Substitutions in a nanobody against UPF0235 protein PUV_11520

The target is UPF0235 protein PUV_11520, from Parachlamydia.

Target sequence: MTLSQTTLAIKVIPNASRNAILGWENDELKMYIASVPEKGKANEAVIKFLAKFLGLRKQQIQIIRGETNRHKILQIEGIDKTKLIDYINKNMG

Starting nanobody, numbered sequentially along its chain: QLQLVESGGGLVQAGGSMRLSCAASRNVEDFAMGWHRQAPGKQRELVAKIVFGITKYADSVKGRFTISRDNTKNTVYLQMNSLKVEDTAVYYCAAQENILSGDYWGQGTQVTVSS

The two are predicted to dock like this:
Amino acid sequence: MTLSQTTLAIKVIPNASRNAILGWENDELKMYIASVPEKGKANEAVIKFLAKFLGLRKQQIQIIRGETNRHKILQIEGIDKTKLIDYINKNMG
Amino acid sequence: QLQLVESGGGLVQAGGSMRLSCAASRNVEDFAMGWHRQAPGKQRELVAKIVFGITKYADSVKGRFTISRDNTKNTVYLQMNSLKVEDTAVYYCAAQENILSGDYWGQGTQVTVSS
């Protein structure tokens, strides 16, 4: 059975001291990523961090837009938008 | 499938400190863990959450309460300092395995703060 999928707009601030979710800004989820600003490394760190935070597998999360931009669009498989936003709001601090 | 048992509650004077423990029946390292409380006549409210090192606190307890976990003991803690009478409530431990799962709840432990 094919599950739903949704997108998530994020803004990444790389080279931070730790990974963190900061909150919503202009309908983007703002986050610090503890990785050097090289695009391959930061992108991998974003996917790993969000997979752990959501309890999903890394393969369920793909960057579909903004691979070289701090403003990115992710595709997340297996969850709808409402449940994603609710979970983020429930667990973000 | 998962059982949560709270302990450490009791009577404490205002200004005092208390630490609650939540023992899980199995490994909860990857779970979103939290504490909620319910005062008489009020709805249950979030107190604190921790998931993969990210913490969240109710505004009423920021700076006074600290959530932490010891994964080797499958235990989550709530350190409560500078306690106020309005912190009086039954405190519940909660766990969520992932974004798709429902919540598990403990039976609660009473905290009573006297003036």

Every structure and every verdict on binding here is computed, and none has been measured.

1. What happens if the binder's K49, in CDR2, gives up its length and charge in K49T? The starting design cannot be placed reliably on the target, so the lysine has no known partners. Predicted affinity falls. The variant's placement is also uncertain, leaving no contacts to explain why, and the start remains the working design.

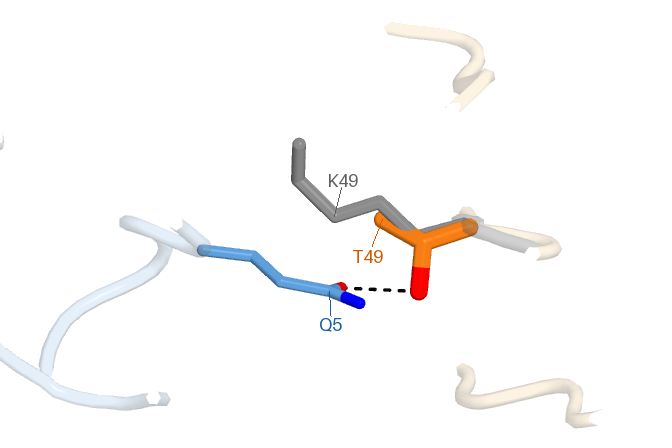
K49T near target Q5, with the old binder laid onto the new pose; in close-ups the old side chain is gray, the new one orange and target residues blue. Each close-up shows one of several predicted models, with close polar atoms joined by dashes; the discussion ignores those that don't recur across predictions.

2. How does N98M fare, putting a flexible, nonpolar side chain in CDR3 in place of an asparagine whose contacts are unknown? The variant is predicted to bind worse. It finds no dependable position on the target, so the cause stays open and N98 is retained.

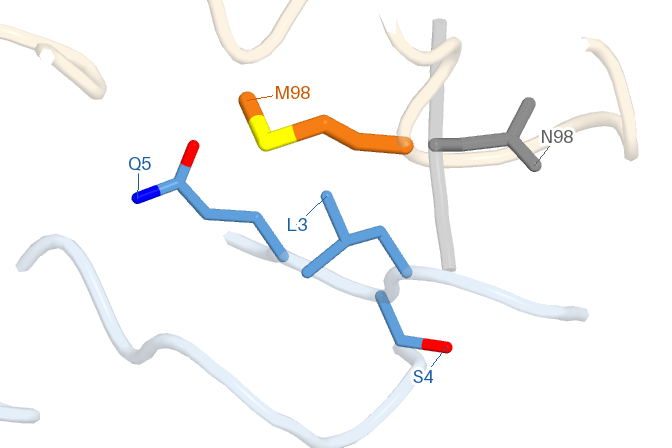
N98M near target L3, S4 and Q5, with the old binder laid onto the new pose.

3. What about K56T, which shortens and neutralizes another CDR2 lysine with no assignable partners? By the model, this design is less likely to bind. Again there is no trustworthy complex from which to read a reason, and K56 stays.

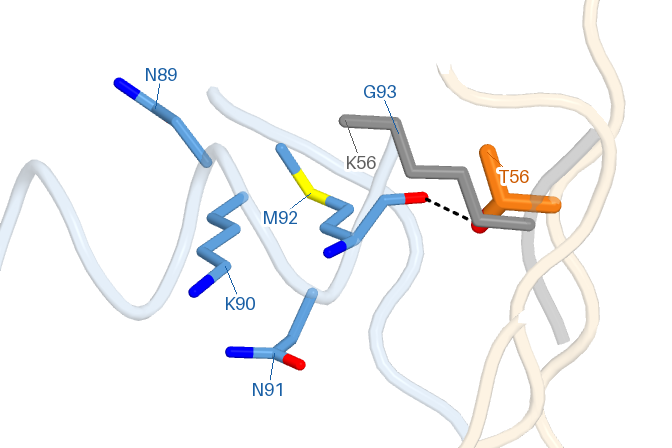
K56T beside the target stretch from N89 to G93.

4. What does Q96W do, bringing a large aromatic ring to a CDR3 position whose surroundings are undefined? Predicted affinity decreases. With the binding mode still unsettled, no particular contact can be blamed, and the substitution is dropped.

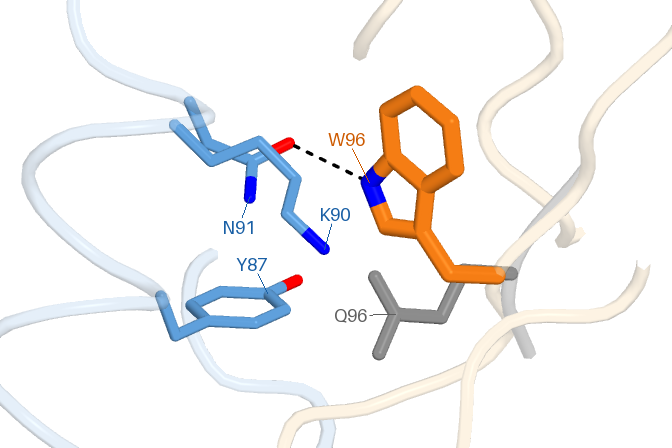
Q96W with target Y87, K90 and N91.

5. Does shape matter when I54M exchanges one hydrophobic CDR2 residue for another? The isoleucine has no reliable contacts to go on. The variant is predicted to bind better and becomes the working design. It now takes a defined position, with M54 resting against the target's strand residues A20 and I21 and helix residue F53. An unbranched, flexible chain may settle onto this nonpolar patch more easily than a branched one.

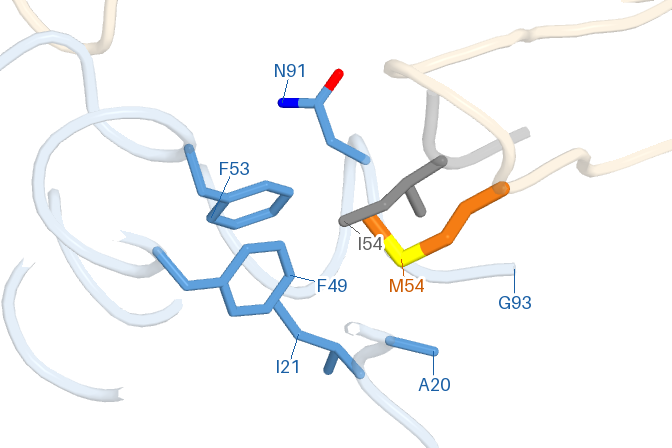
I54M with target A20, I21, F49 and F53 among the residues drawn.

6. The binder's K49 now lies against target K90 and N91, putting two positive charges close together. What follows if K49Q makes it neutral? Predicted affinity falls sharply, and K49 stays. The model can no longer place the binder with confidence. The lysine's packing may be worth more than the repulsion costs.

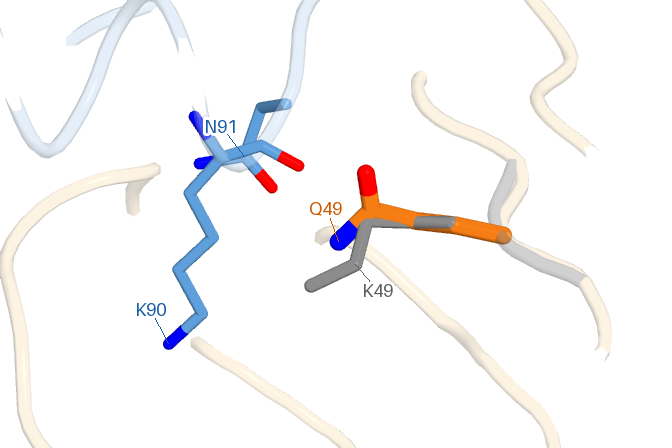
K49Q near target K90 and N91, with the variant laid onto the earlier design's pose.

7. The binder's K56 hydrogen-bonds to the backbone of target N89 and touches G93. How does K56R compare? Predicted affinity is essentially unchanged, so the working design keeps lysine. Arginine bonds to the backbones of both N89 and K90, while binder K49 gains a hydrogen bond to target N91 and binder M54 reaches target F49. Either long, positive donor seems to serve, and extra contacts need not improve a prediction.

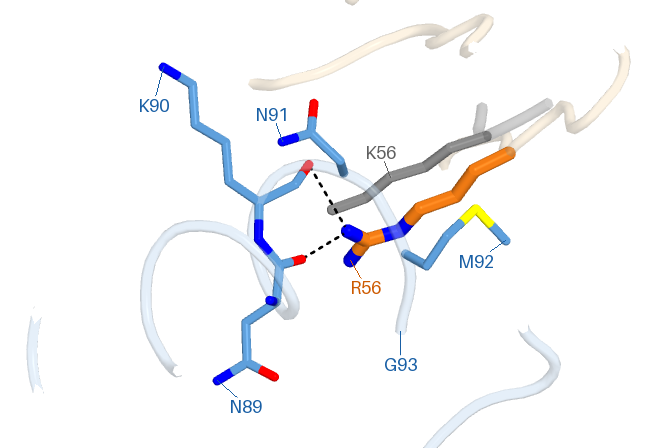
K56R alongside target N89, K90, N91, M92 and G93.

8. And if K56Q offers a neutral amide in place of that same lysine at target N89 and G93? The design is far less likely to bind, by the model, and is set aside. Its placement becomes uncertain. Glutamine can donate hydrogen bonds, but alongside the threonine and arginine results, this suggests that the position needs reach, positive charge or both.

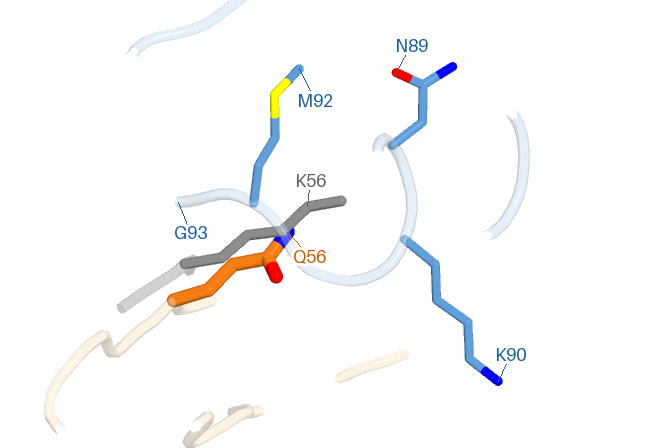
K56Q with target N89, K90, M92 and G93.

9. In CDR3, N98 sits against G55 in a target loop. What comes of the smaller polar side chain in N98S? Predicted affinity rises, and the serine joins M54 in the working design. S98 still meets G55, and the binder's L100 gains contact with target I79. A small residue may let CDR3 nestle closer, which would also fit the earlier setback with the longer methionine.

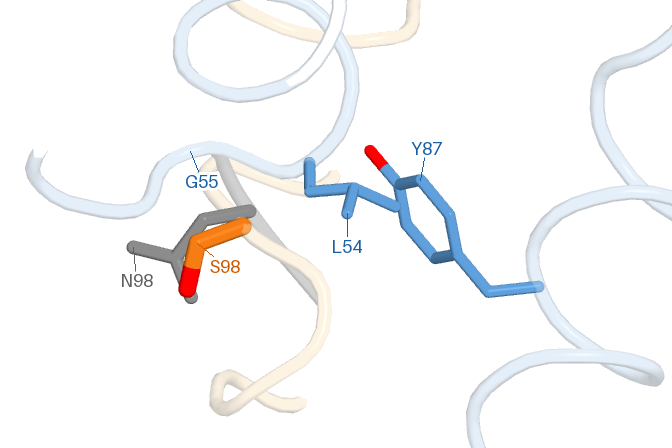
N98S with target L54, G55 and Y87.

10. How does Q96W fare in this new background, where the glutamine leans on target Y87 and hydrogen-bonds to K90? It is predicted to bind much worse, and Q96 is kept. No reliable complex emerges. Tryptophan lacks the amide oxygen that can accept a bond from lysine, and its ring may be too bulky for the space.

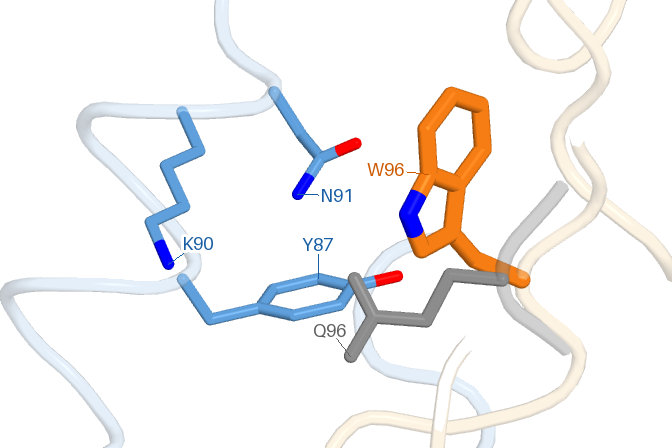
Q96W beside target Y87, K90 and N91.

11. The binder's I99 makes a backbone-to-backbone hydrogen bond with target L54 and nests among L54, L56, I79, K83, L84 and Y87. What does I99F do in this largely hydrophobic pocket? Predicted affinity decreases steeply, so isoleucine remains. The binder loses its defined position, perhaps because a broad, rigid ring cannot fit where the aliphatic chain does.

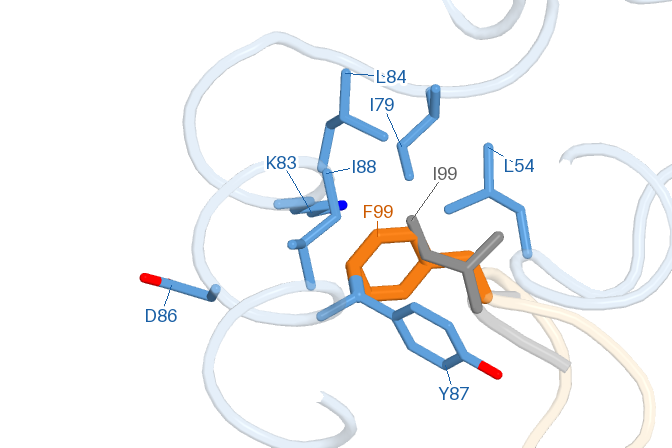
I99F among target residues including L54, I79, K83, L84 and Y87.

12. Farther along CDR3, D103 forms a salt bridge with target K90. What is the effect of D103P? The model rates the variant much less likely to bind, and it is discarded. Proline makes no lasting contact with the target. The binder also loses the Q96 hydrogen bond to K90, the close approach of K49's charge to K90, and the L100 contact with I79. Both the missing charge and a constrained backbone could contribute, and this step cannot separate them.

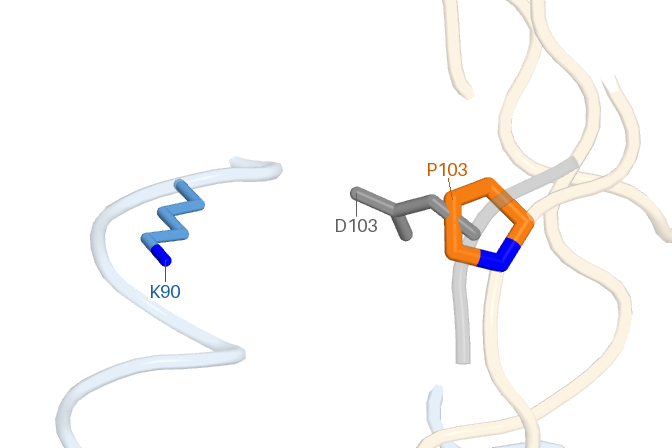
D103P with target K90.

13. In the working design, M54 touches target A20, I21, F49 and F53. How does this patch respond to the larger surface offered by M54W? Predicted affinity falls a long way, and methionine stays. The variant has no dependable binding mode. As with isoleucine, hydrophobicity alone seems insufficient, and the stiff indole may be unable to follow the surface as methionine does.

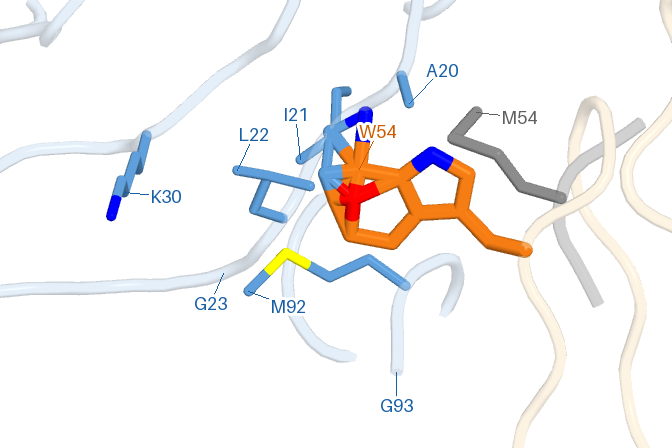
M54W with target residues including A20, I21, L22, G23 and K30.

14. What if I99T keeps the branching of I99 but puts a smaller, polar residue among its target neighbors L54, L56, I79, K83, L84 and Y87? This variant is predicted to bind far worse and is not carried forward. Its contacts cannot be assigned reliably. Threonine probably underfills the pocket and buries a hydroxyl, so, taken with phenylalanine, it points to a need for both the size and the nonpolar character of isoleucine.

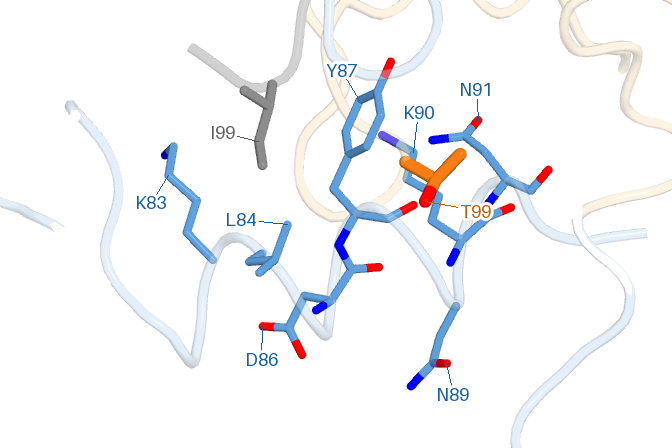
I99T near target residues including K83, L84 and Y87, with the variant laid onto the earlier design's pose.

15. The binder's K49 still rests on target K90 and N91, close to the positive charge of K90. What happens when K49E reverses its charge? Predicted affinity decreases greatly, and the working design is unchanged. The complex is too uncertain to show any salt bridge. Threonine, glutamine and glutamate are all shorter than lysine, so reach may matter more here than simple charge pairing.

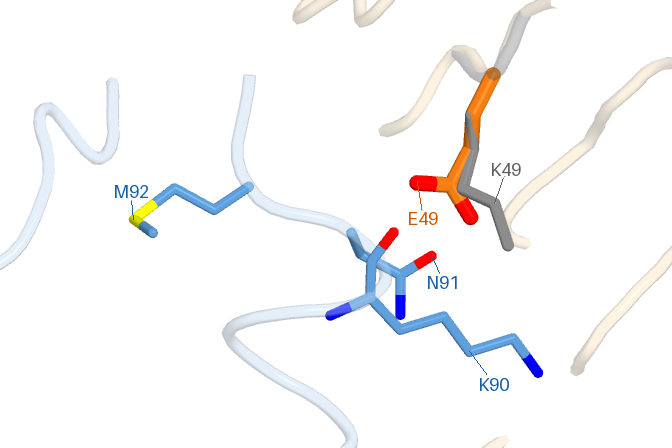
K49E near target K90, N91 and M92, with the variant laid onto the earlier design's pose.

16. The binder's F52, in CDR2, lies against target helix residues F49, K52 and F53. What comes of trading its ring for an aliphatic chain in F52L? Predicted affinity increases greatly, and the substitution enters the working design. L52 touches the same residues, while binder K49 gains a hydrogen bond to target N91. The smaller side chain may let CDR2 seat more comfortably. The new bond alone is an unlikely explanation, since it also appears with K56R without a predicted gain.

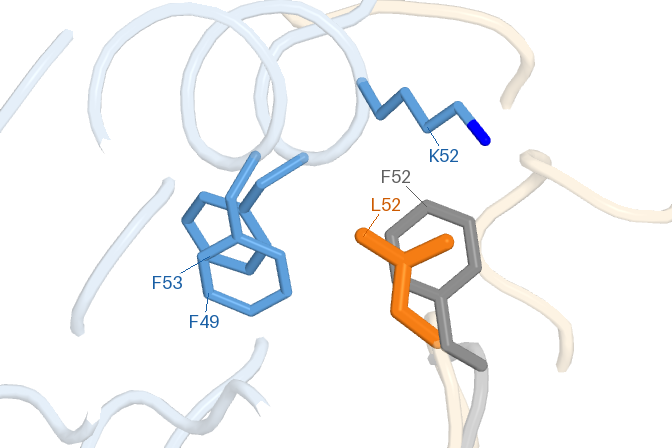
F52L against target F49, K52 and F53.

The best design overall carries I54M, N98S and F52L. It has a confidently modelled interface and is predicted to bind far better than the start.

Its sequence: QLQLVESGGGLVQAGGSMRLSCAASRNVEDFAMGWHRQAPGKQRELVAKIVLGMTKYADSVKGRFTISRDNTKNTVYLQMNSLKVEDTAVYYCAAQESILSGDYWGQGTQVTVSS

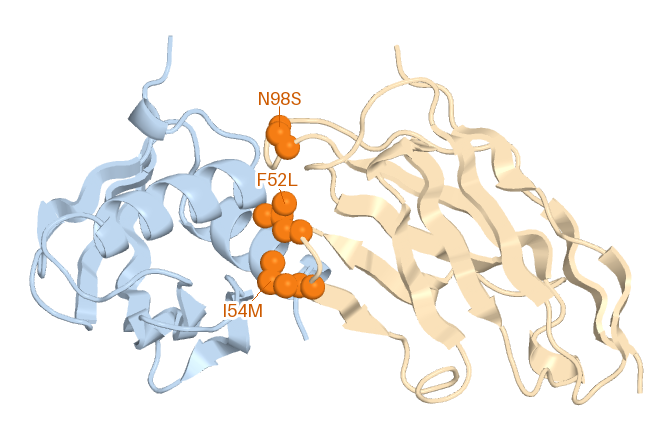
The whole final complex, with the target pale blue, the binder pale orange and the side chains that differ from the start as orange spheres.

What, then, does this target want from a binder? The predictions favor nonpolar side chains of moderate size at two patches. In CDR2, leucine at 52 and methionine at 54 cover target F49 and F53, with the methionine extending to A20 and I21. In CDR3, isoleucine at 99 fills the pocket around target L54, L56, I79, L84 and Y87, flanked by L100 and a small serine at 98.

Around target N89 to G93, the predictions favor polar partners on the binder: lysine at 49 despite the neighboring like charge, lysine or arginine at 56 to reach the target backbone, and glutamine at 96 to bond with target K90. They also prefer aspartate to proline at 103, although its salt bridge is not among the final design's contacts. They weigh against the aromatic residues tried at 52, 54, 96 and 99, against isoleucine at 54, methionine at 98 and threonine at 99, and against shorter, neutral or acidic replacements for K49 and shorter, neutral ones for K56.